# Substitutions in an antibody Fv against a RelE/ParE family toxin

The starting design is an antibody Fv whose heavy-chain loops sit across the helices and N-terminal segment of a Myxococcia RelE/ParE family toxin, part of a type II toxin-antitoxin system. All structures and binding outcomes here come from computation, not measurement.

Target: MTRYRILPPAKEELRNASRWYEEQREGLGHVLLDEFEERLGLALEQPQAGTIVGVTARGLPIRRHRLRRFARYSILMFVDEDGTPTVLAFSHSSRDPEHWKDRIR

Starting design: VH: QVQLKESGPGLVAPSQSLSITCTVSGFFLALEAMHWVRQPPGKGLEWLGVIAMYGRKTYNSALMSRVSISKDNSKSQVFLKMKSLQTDDTAMYYCARSDDNDGDTYGVLDYWGQGTSVTVSS VL: QAVVTQESALTTSPGETVTLTCRSSTGAVGSRYEANWVQEKPDHLFTGLIGGTSKRVPGVPARFSGSLIGDKAALTITGAQTEDEAIYFCALVYSDIQVFGGGTKLTVL

The predicted pose of the binder on its target:
Amino acid sequence: MTRYRILPPAKEELRNASRWYEEQREGLGHVLLDEFEERLGLALEQPQAGTIVGVTARGLPIRRHRLRRFARYSILMFVDEDGTPTVLAFSHSSRDPEHWKDRIR
Amino acid sequence: QVQLKESGPGLVAPSQSLSITCTVSGFFLALEAMHWVRQPPGKGLEWLGVIAMYGRKTYNSALMSRVSISKDNSKSQVFLKMKSLQTDDTAMYYCARSDDNDGDTYGVLDYWGQGTSVTVSS
Amino acid sequence: QAVVTQESALTTSPGETVTLTCRSSTGAVGSRYEANWVQEKPDHLFTGLIGGTSKRVPGVPARFSGSLIGDKAALTITGAQTEDEAIYFCALVYSDIQVFGGGTKLTVL
């Protein structure tokens, strides 16, 4: 299994989305989290995949990976300087496309 | 409210296998790391291993040939399995939670179950 | 494998400041290891206090602080209270592995 990191704001976005869907229907928050894990796994196996949507201050590409069933959500991630894949956002398409920019340097 | 509860067999014969279930509530199991820890009578704590997001697992190297951790996120359950038990495996067994982040500041076991007693005896 | 050493017992009084320490046989805390602290109260009641050497778990009273003293981790209770009578375990963390010390029994008289 590949090591990875999830930034605290991204983890909070996951919690909030999961909680919201669970309130809509018991079990639906778990279905969202299952798809998140599946999509993250694919992204970890294919580090060149995903649409580049920006760069970090150090020039590392930030890639977007859309979910399938929850298609309004995307995983935004980059490979940090230590080689660790890092999820910086779990982003809903209704938000400002740059809402995550202050999480990187 | 975060709750963890272990359920195990109580008494196990030597050379047999142990299975313990930790049932959790008040958080999504998929978003956190879950640890197993044991405490032999009159002794300190021994960390057994962790299962984290994406099913990432790490075990105590002294025990890794005998210990297996798994989970079912949809049922909010974590499982400990140990094989080839001996009398010195007699202990209280605990599941405990930690934040599954980058590992720099939150590896602490913040919430613990009440523990389940396992006695290995003929 | 690392051996993690703590004081076996300490005694303090209400209102006093007490410091518990935690060290490794195989390297300095802060460079090789991070330190976590947990509290055990009677009837197997465990709670986390400090993670990442110095970061207080949310909800833990401010009188608990974590730090480094030389190559050791330290848990300091500033203004100890009678309810702080407990066993305190440190765990030294390397990668994902945690190694617990033997625990310090703190008595508050």

Binder residues are marked HC (heavy chain) or LC (light chain), and unmarked residues are the target's. Numbering is sequential along each chain, not by an antibody scheme.

In CDR-H1, HC Phe28, HC Ala30 and HC Leu31 gather around Leu33. CDR-H2 reaches Tyr4, while HC Glu32 and HC Asp99 form salt bridges with Lys11 and Arg15. Each round modifies the incumbent, the best design so far.

## Round 1: HC p.Leu31Thr and HC p.Met53Leu

HC Leu31 lies against Leu14, Arg15 and Leu33, with a backbone hydrogen bond to Lys11. HC Met53 touches Ile6 and makes a backbone hydrogen bond to Tyr4. With both substitutions, the binder ends up with worse predicted binding, so the starting design stays.

The pose shifts: HC Thr31 moves to Tyr4 and Ile6, HC Leu53 reaches Leu40 and Leu44, and HC Phe28 loses Arg19, Glu22 and His30. Either substitution could be displacing CDR-H1.

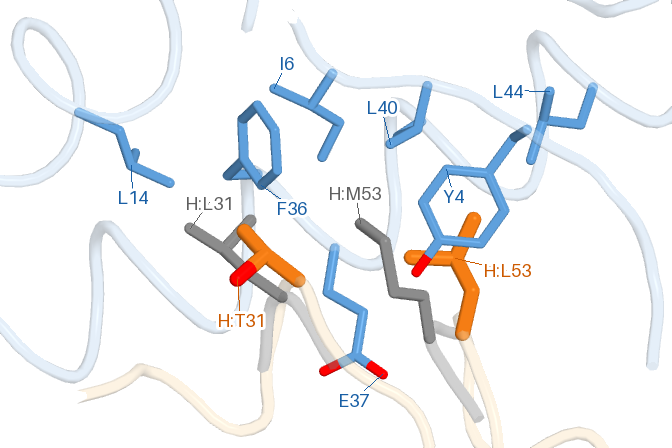
HC p.Met53Leu and HC p.Leu31Thr near Tyr4, Ile6 and Leu40, with the old binder laid onto the new pose (old side chains gray, new orange, target blue). Throughout, dashed lines are the polar contacts of just the one model drawn; the text goes by what most predictions agree on, which may be fewer bonds.

## Round 2: HC p.Leu31Ile

An isomer replaces the leucine touching Leu14, Arg15 and Leu33. The modeled complex suggests that this loosens binding relative to the incumbent, which stays.

HC Ile31 keeps the same partners, so contacts do not explain the loss. Branching nearer the backbone may fit less comfortably.

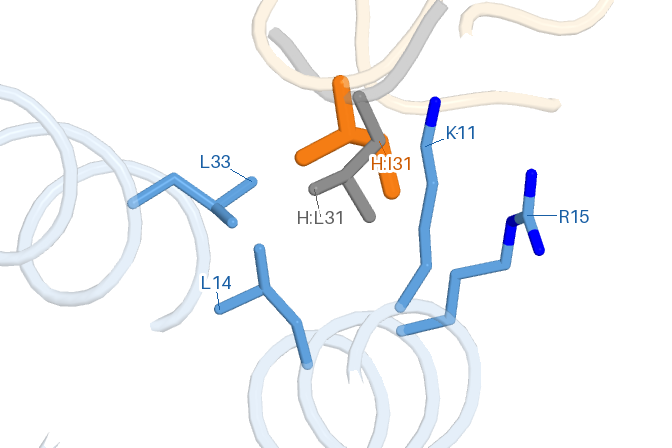
HC p.Leu31Ile beside Lys11, Leu14, Arg15 and Leu33.

## Round 3: HC p.Phe28Leu and HC p.Asn101Tyr

HC Phe28 rests on Ser18, Arg19, Glu22, His30 and Leu33, while HC Asn101 grazes Ile6 and Lys11. The model says the pair greatly weakens the interface, and it is dropped.

No reliable pose emerges. Losing the broad aromatic ring is a plausible cause, but the tyrosine may contribute.

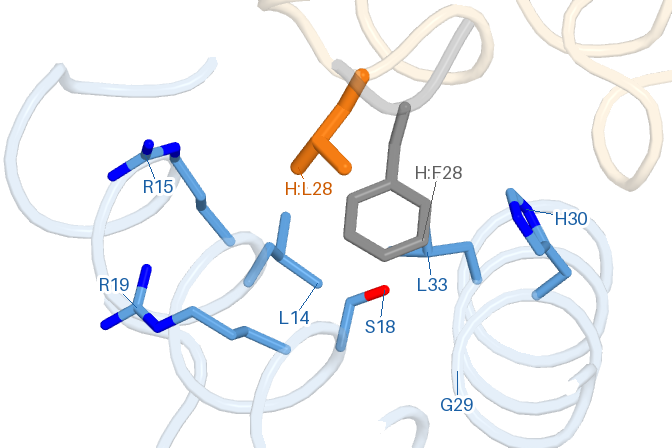
HC p.Phe28Leu near Ser18, Arg19, His30 and Leu33.

## Round 4: HC p.Ala30Leu

HC Ala30 touches Leu33. With leucine here, the binder is predicted to bind worse, so alanine stays.

HC Leu30 also reaches Phe36 and Glu37, and HC Asp104 gains a salt bridge to Arg3. However, HC Phe28 loses Arg19 and HC Met53 loses its bond to Tyr4. The added bulk may unsettle neighboring contacts.

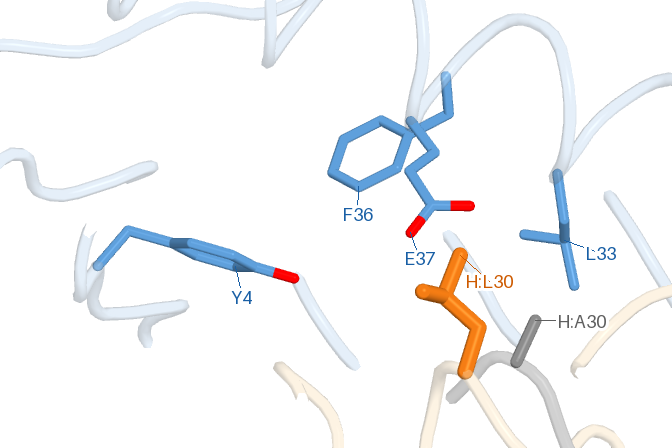
HC p.Ala30Leu beside Tyr4, Leu33, Phe36 and Glu37.

## Round 5: HC p.Phe28Ser

A small hydroxyl side chain replaces the ring lying between Arg19 and His30. The modeled complex suggests far looser binding than the incumbent's, and serine is rejected.

The variant cannot be placed with confidence. Serine is probably too short to cover this helical surface.

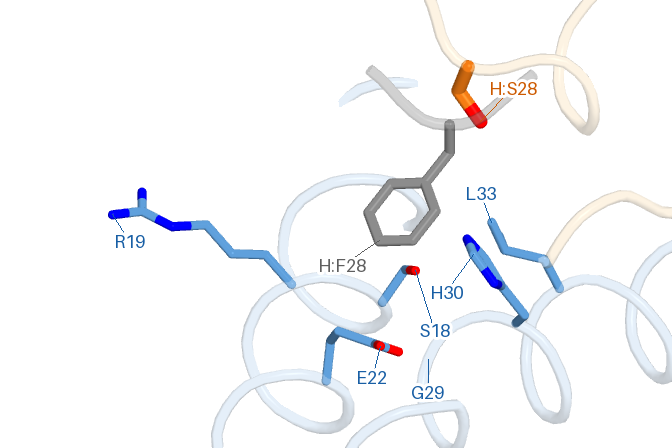
HC p.Phe28Ser near Arg19, Glu22, His30 and Leu33.

## Round 6: HC p.Leu31Arg and HC p.Asp100Ser

Both original residues make backbone hydrogen bonds to Lys11, and HC Leu31 also meets Leu14, Arg15 and Leu33. The model says these substitutions weaken the interface severely, and neither is kept.

The pose is uncertain. Arginine plausibly suits neither the nonpolar leucines nor the positive Lys11 and Arg15, although its effect is not isolated.

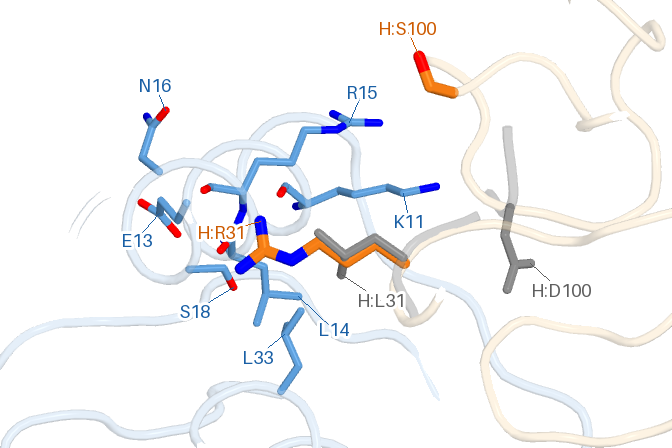
HC p.Leu31Arg and HC p.Asp100Ser, laid onto the earlier pose, near Lys11, Leu14 and Arg15.

## Round 7: HC p.Phe28Thr and HC p.Arg56Phe

HC Phe28 covers the patch around His30, while HC Arg56 only brushes Met1. As for this pair, predicted binding ends up far worse, and the incumbent stands.

There is no dependable pose. Threonine likely shares serine's lack of reach, but removing the arginine could also matter.

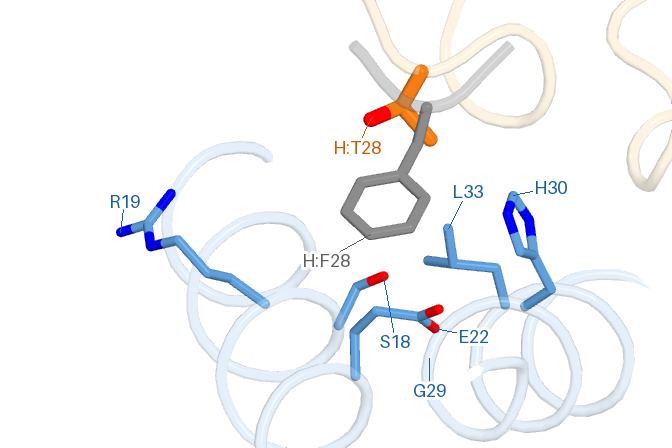
HC p.Phe28Thr near Ser18, Glu22, His30 and Leu33.

## Round 8: HC p.Phe28Gln

A flexible amide replaces the ring touching Arg19, Glu22 and His30. The modeled complex suggests much looser binding, so phenylalanine remains.

Again the placement is unresolved. Glutamine is longer than serine, so the site seems to need a flat, nonpolar face as well as reach.

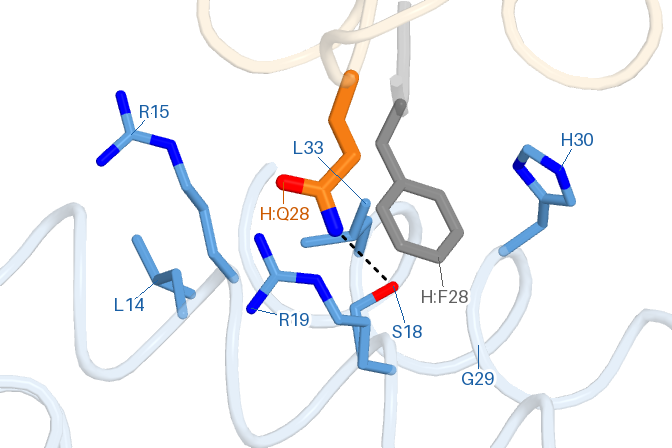
HC p.Phe28Gln near Ser18, Arg19, His30 and Leu33.

## Round 9: HC p.Arg56Ser

HC Arg56, in CDR-H2, has only marginal contact with Met1. The model says serine greatly weakens the interface, and it is discarded.

No trustworthy pose results, and that faint contact does not explain so large a loss. Arginine may support the loop's shape or charge balance.

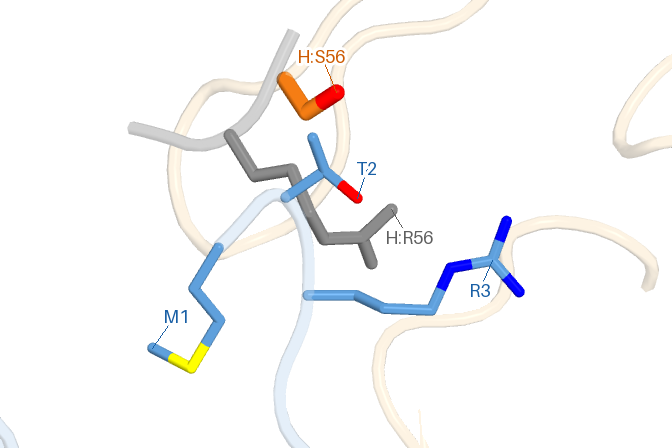
HC p.Arg56Ser beside Met1, Thr2 and Arg3.

## Round 10: HC p.Asp100Leu

HC Asp100, in CDR-H3, makes a backbone hydrogen bond to Lys11. With leucine, the binder ends up with better predicted binding and becomes the incumbent.

HC Leu100 merely skims Ile6 and Lys11, so the benefit may be indirect, through CDR-H2. There, HC Met53 trades Ile6 for Glu37, HC Tyr54 gains a backbone hydrogen bond to Glu37, and HC Arg56 bonds to the backbone of Tyr4.

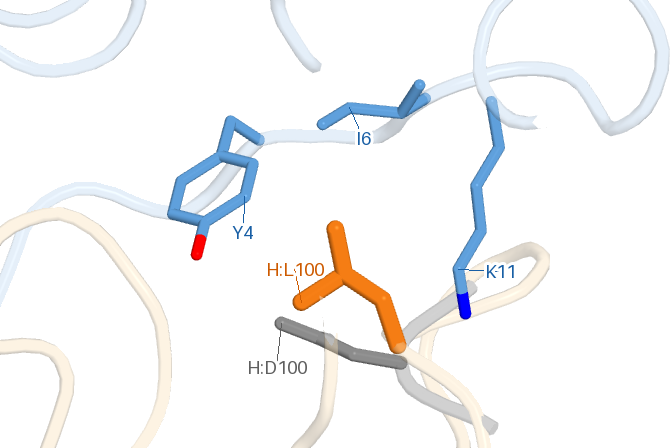
HC p.Asp100Leu near Tyr4, Ile6 and Lys11.

## Round 11: HC p.Tyr54Leu and HC p.Asp104Gln

HC Tyr54 now lies along Glu37, Gly41 and Leu44 and hydrogen-bonds to Glu45. HC Asp104 hardly reaches Arg5. The modeled complex suggests that the pair tightens binding, and both substitutions carry forward.

HC Leu54 keeps the backbone bond to Glu37 and nestles against Tyr4, Leu40 and Gly41, while HC Gln104 grazes Arg3. Leucine may suit this largely nonpolar patch better, though the credit cannot be divided.

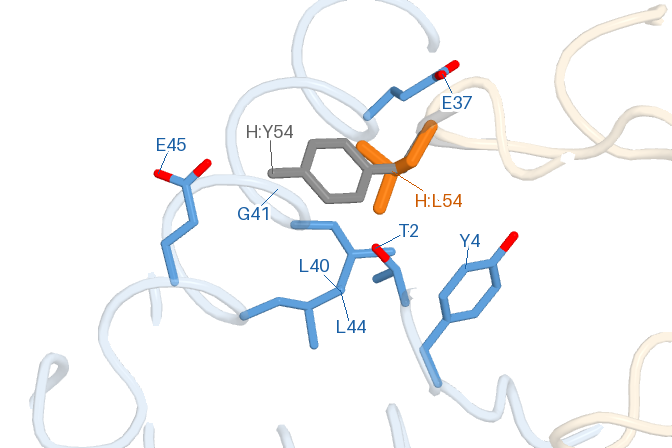
HC p.Tyr54Leu among Tyr4, Glu37, Leu40, Gly41 and Glu45.

## Round 12: HC p.Met53Phe

HC Met53 contacts Phe36 and Glu37, with a backbone hydrogen bond to Tyr4. The model says phenylalanine weakens the interface sharply, so methionine stays.

The ring adds packing against Tyr4 and Leu40, but the hydrogen bond disappears. A rigid ring probably fits less well than a flexible chain.

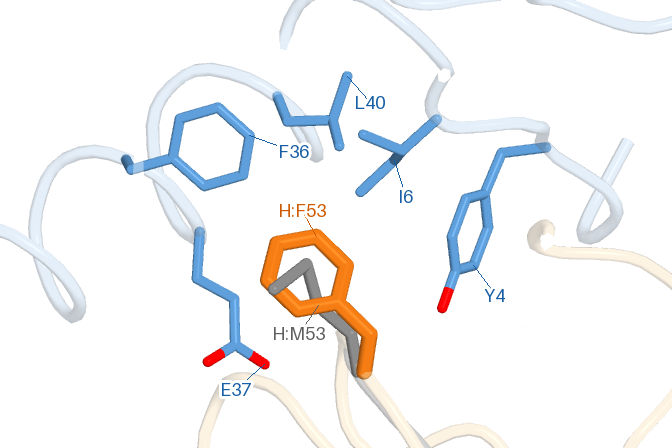
HC p.Met53Phe among Tyr4, Phe36, Glu37 and Leu40.

## Round 13: HC p.Leu54Asn and LC p.Asp96Val

HC Leu54 touches Tyr4, Glu37, Leu40 and Gly41, whereas LC Asp96 has no persistent target contact. As for these substitutions, expected binding ends up far worse, and both are dropped.

HC Asn54 retains only Tyr4, and HC Met53 gives up Phe36, Glu37 and its Tyr4 bond for Ile6. Lost nonpolar packing is the likely cause, although LC Val96, still without steady contact, could act indirectly.

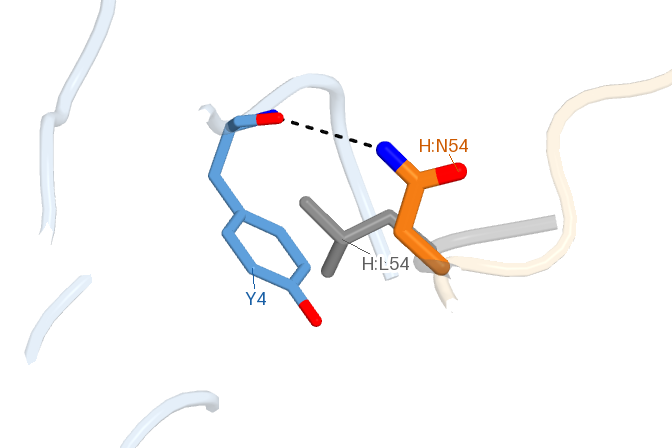
HC p.Leu54Asn beside Tyr4, with the old binder laid onto the new pose.

## Round 14: HC p.Gly55Asn

HC Gly55 lightly touches Glu37. The modeled complex suggests that asparagine tightens binding, making this variant the incumbent.

HC Asn55 is similarly peripheral. HC Arg56 gains Met1, and framework HC Asn73 gains a backbone hydrogen bond to His30. Meanwhile HC Met53 loses its Tyr4 bond, and HC Leu54 leaves Leu40 and Gly41. The loop may settle differently, but these mixed changes give no clear explanation.

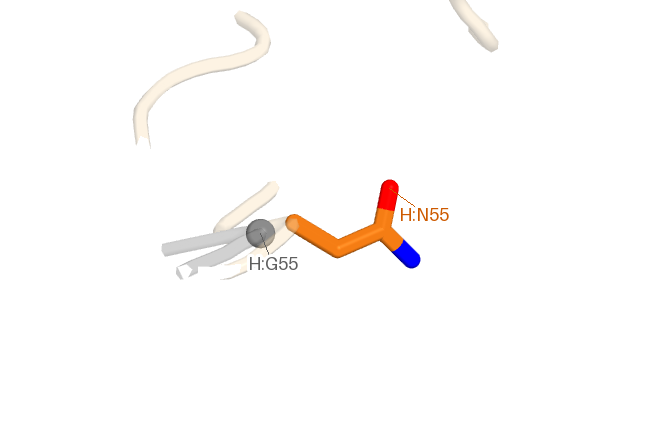
HC p.Gly55Asn, with no target residue near enough to draw.

## Round 15: HC p.Phe28Leu and HC p.Leu31Thr

HC Phe28 covers its original patch plus Gly29, and HC Leu31 still meets Lys11, Leu14, Arg15 and Leu33. The model says the pair greatly weakens the interface, so the incumbent stays.

HC Leu28 takes over Leu14, Arg15 and Leu33, HC Thr31 touches only Ile6, and HC Glu32 loses its salt bridge to Arg15. The smaller side chains appear to let CDR-H1 slip.

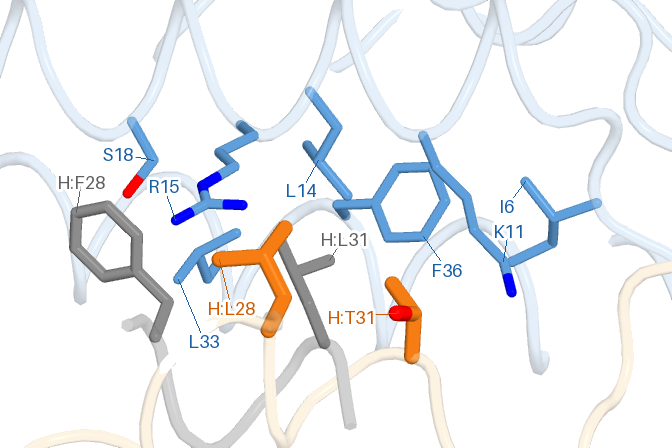
HC p.Phe28Leu and HC p.Leu31Thr near Ile6, Leu14, Arg15 and Leu33.

## The design with HC p.Tyr54Leu, p.Gly55Asn, p.Asp100Leu and p.Asp104Gln

The best design carries these four substitutions. Its interface is modeled with confidence, and its predicted binding is far better than at the start.

Final design: VH: QVQLKESGPGLVAPSQSLSITCTVSGFFLALEAMHWVRQPPGKGLEWLGVIAMLNRKTYNSALMSRVSISKDNSKSQVFLKMKSLQTDDTAMYYCARSDLNDGQTYGVLDYWGQGTSVTVSS VL: QAVVTQESALTTSPGETVTLTCRSSTGAVGSRYEANWVQEKPDHLFTGLIGGTSKRVPGVPARFSGSLIGDKAALTITGAQTEDEAIYFCALVYSDIQVFGGGTKLTVL

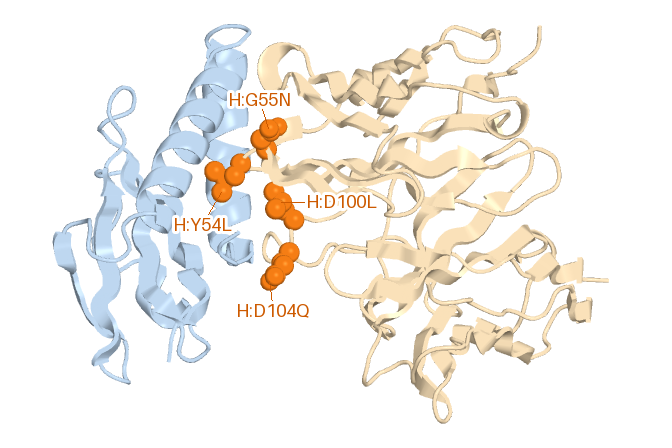
The whole final complex, with the target pale blue, the binder pale orange and the substituted side chains as orange spheres.

## What this target wants

The predictions favor a heavy-chain interface anchored around Leu33, with an aromatic ring at HC Phe28, a small side chain at HC Ala30 and the particular shape of HC Leu31. Acidic residues complement the target's positive charges: HC Glu32 pairs with Lys11 and Arg15, HC Asp99 with Lys11, and HC Asp102 with Arg3, though none is tested by substitution.

Near Tyr4 and Glu37, they favor flexible HC Met53, aliphatic HC Leu54 (introduced together with HC Gln104) and keeping HC Arg56. HC Asn55 and HC Leu100 help despite little direct contact.

They argue against small or polar replacements for HC Phe28, beta-branched or positive replacements for HC Leu31, extra bulk at HC Ala30 or HC Met53, and probably a small polar residue in place of HC Leu54. A side chain that touches more of the target does not necessarily improve predicted binding.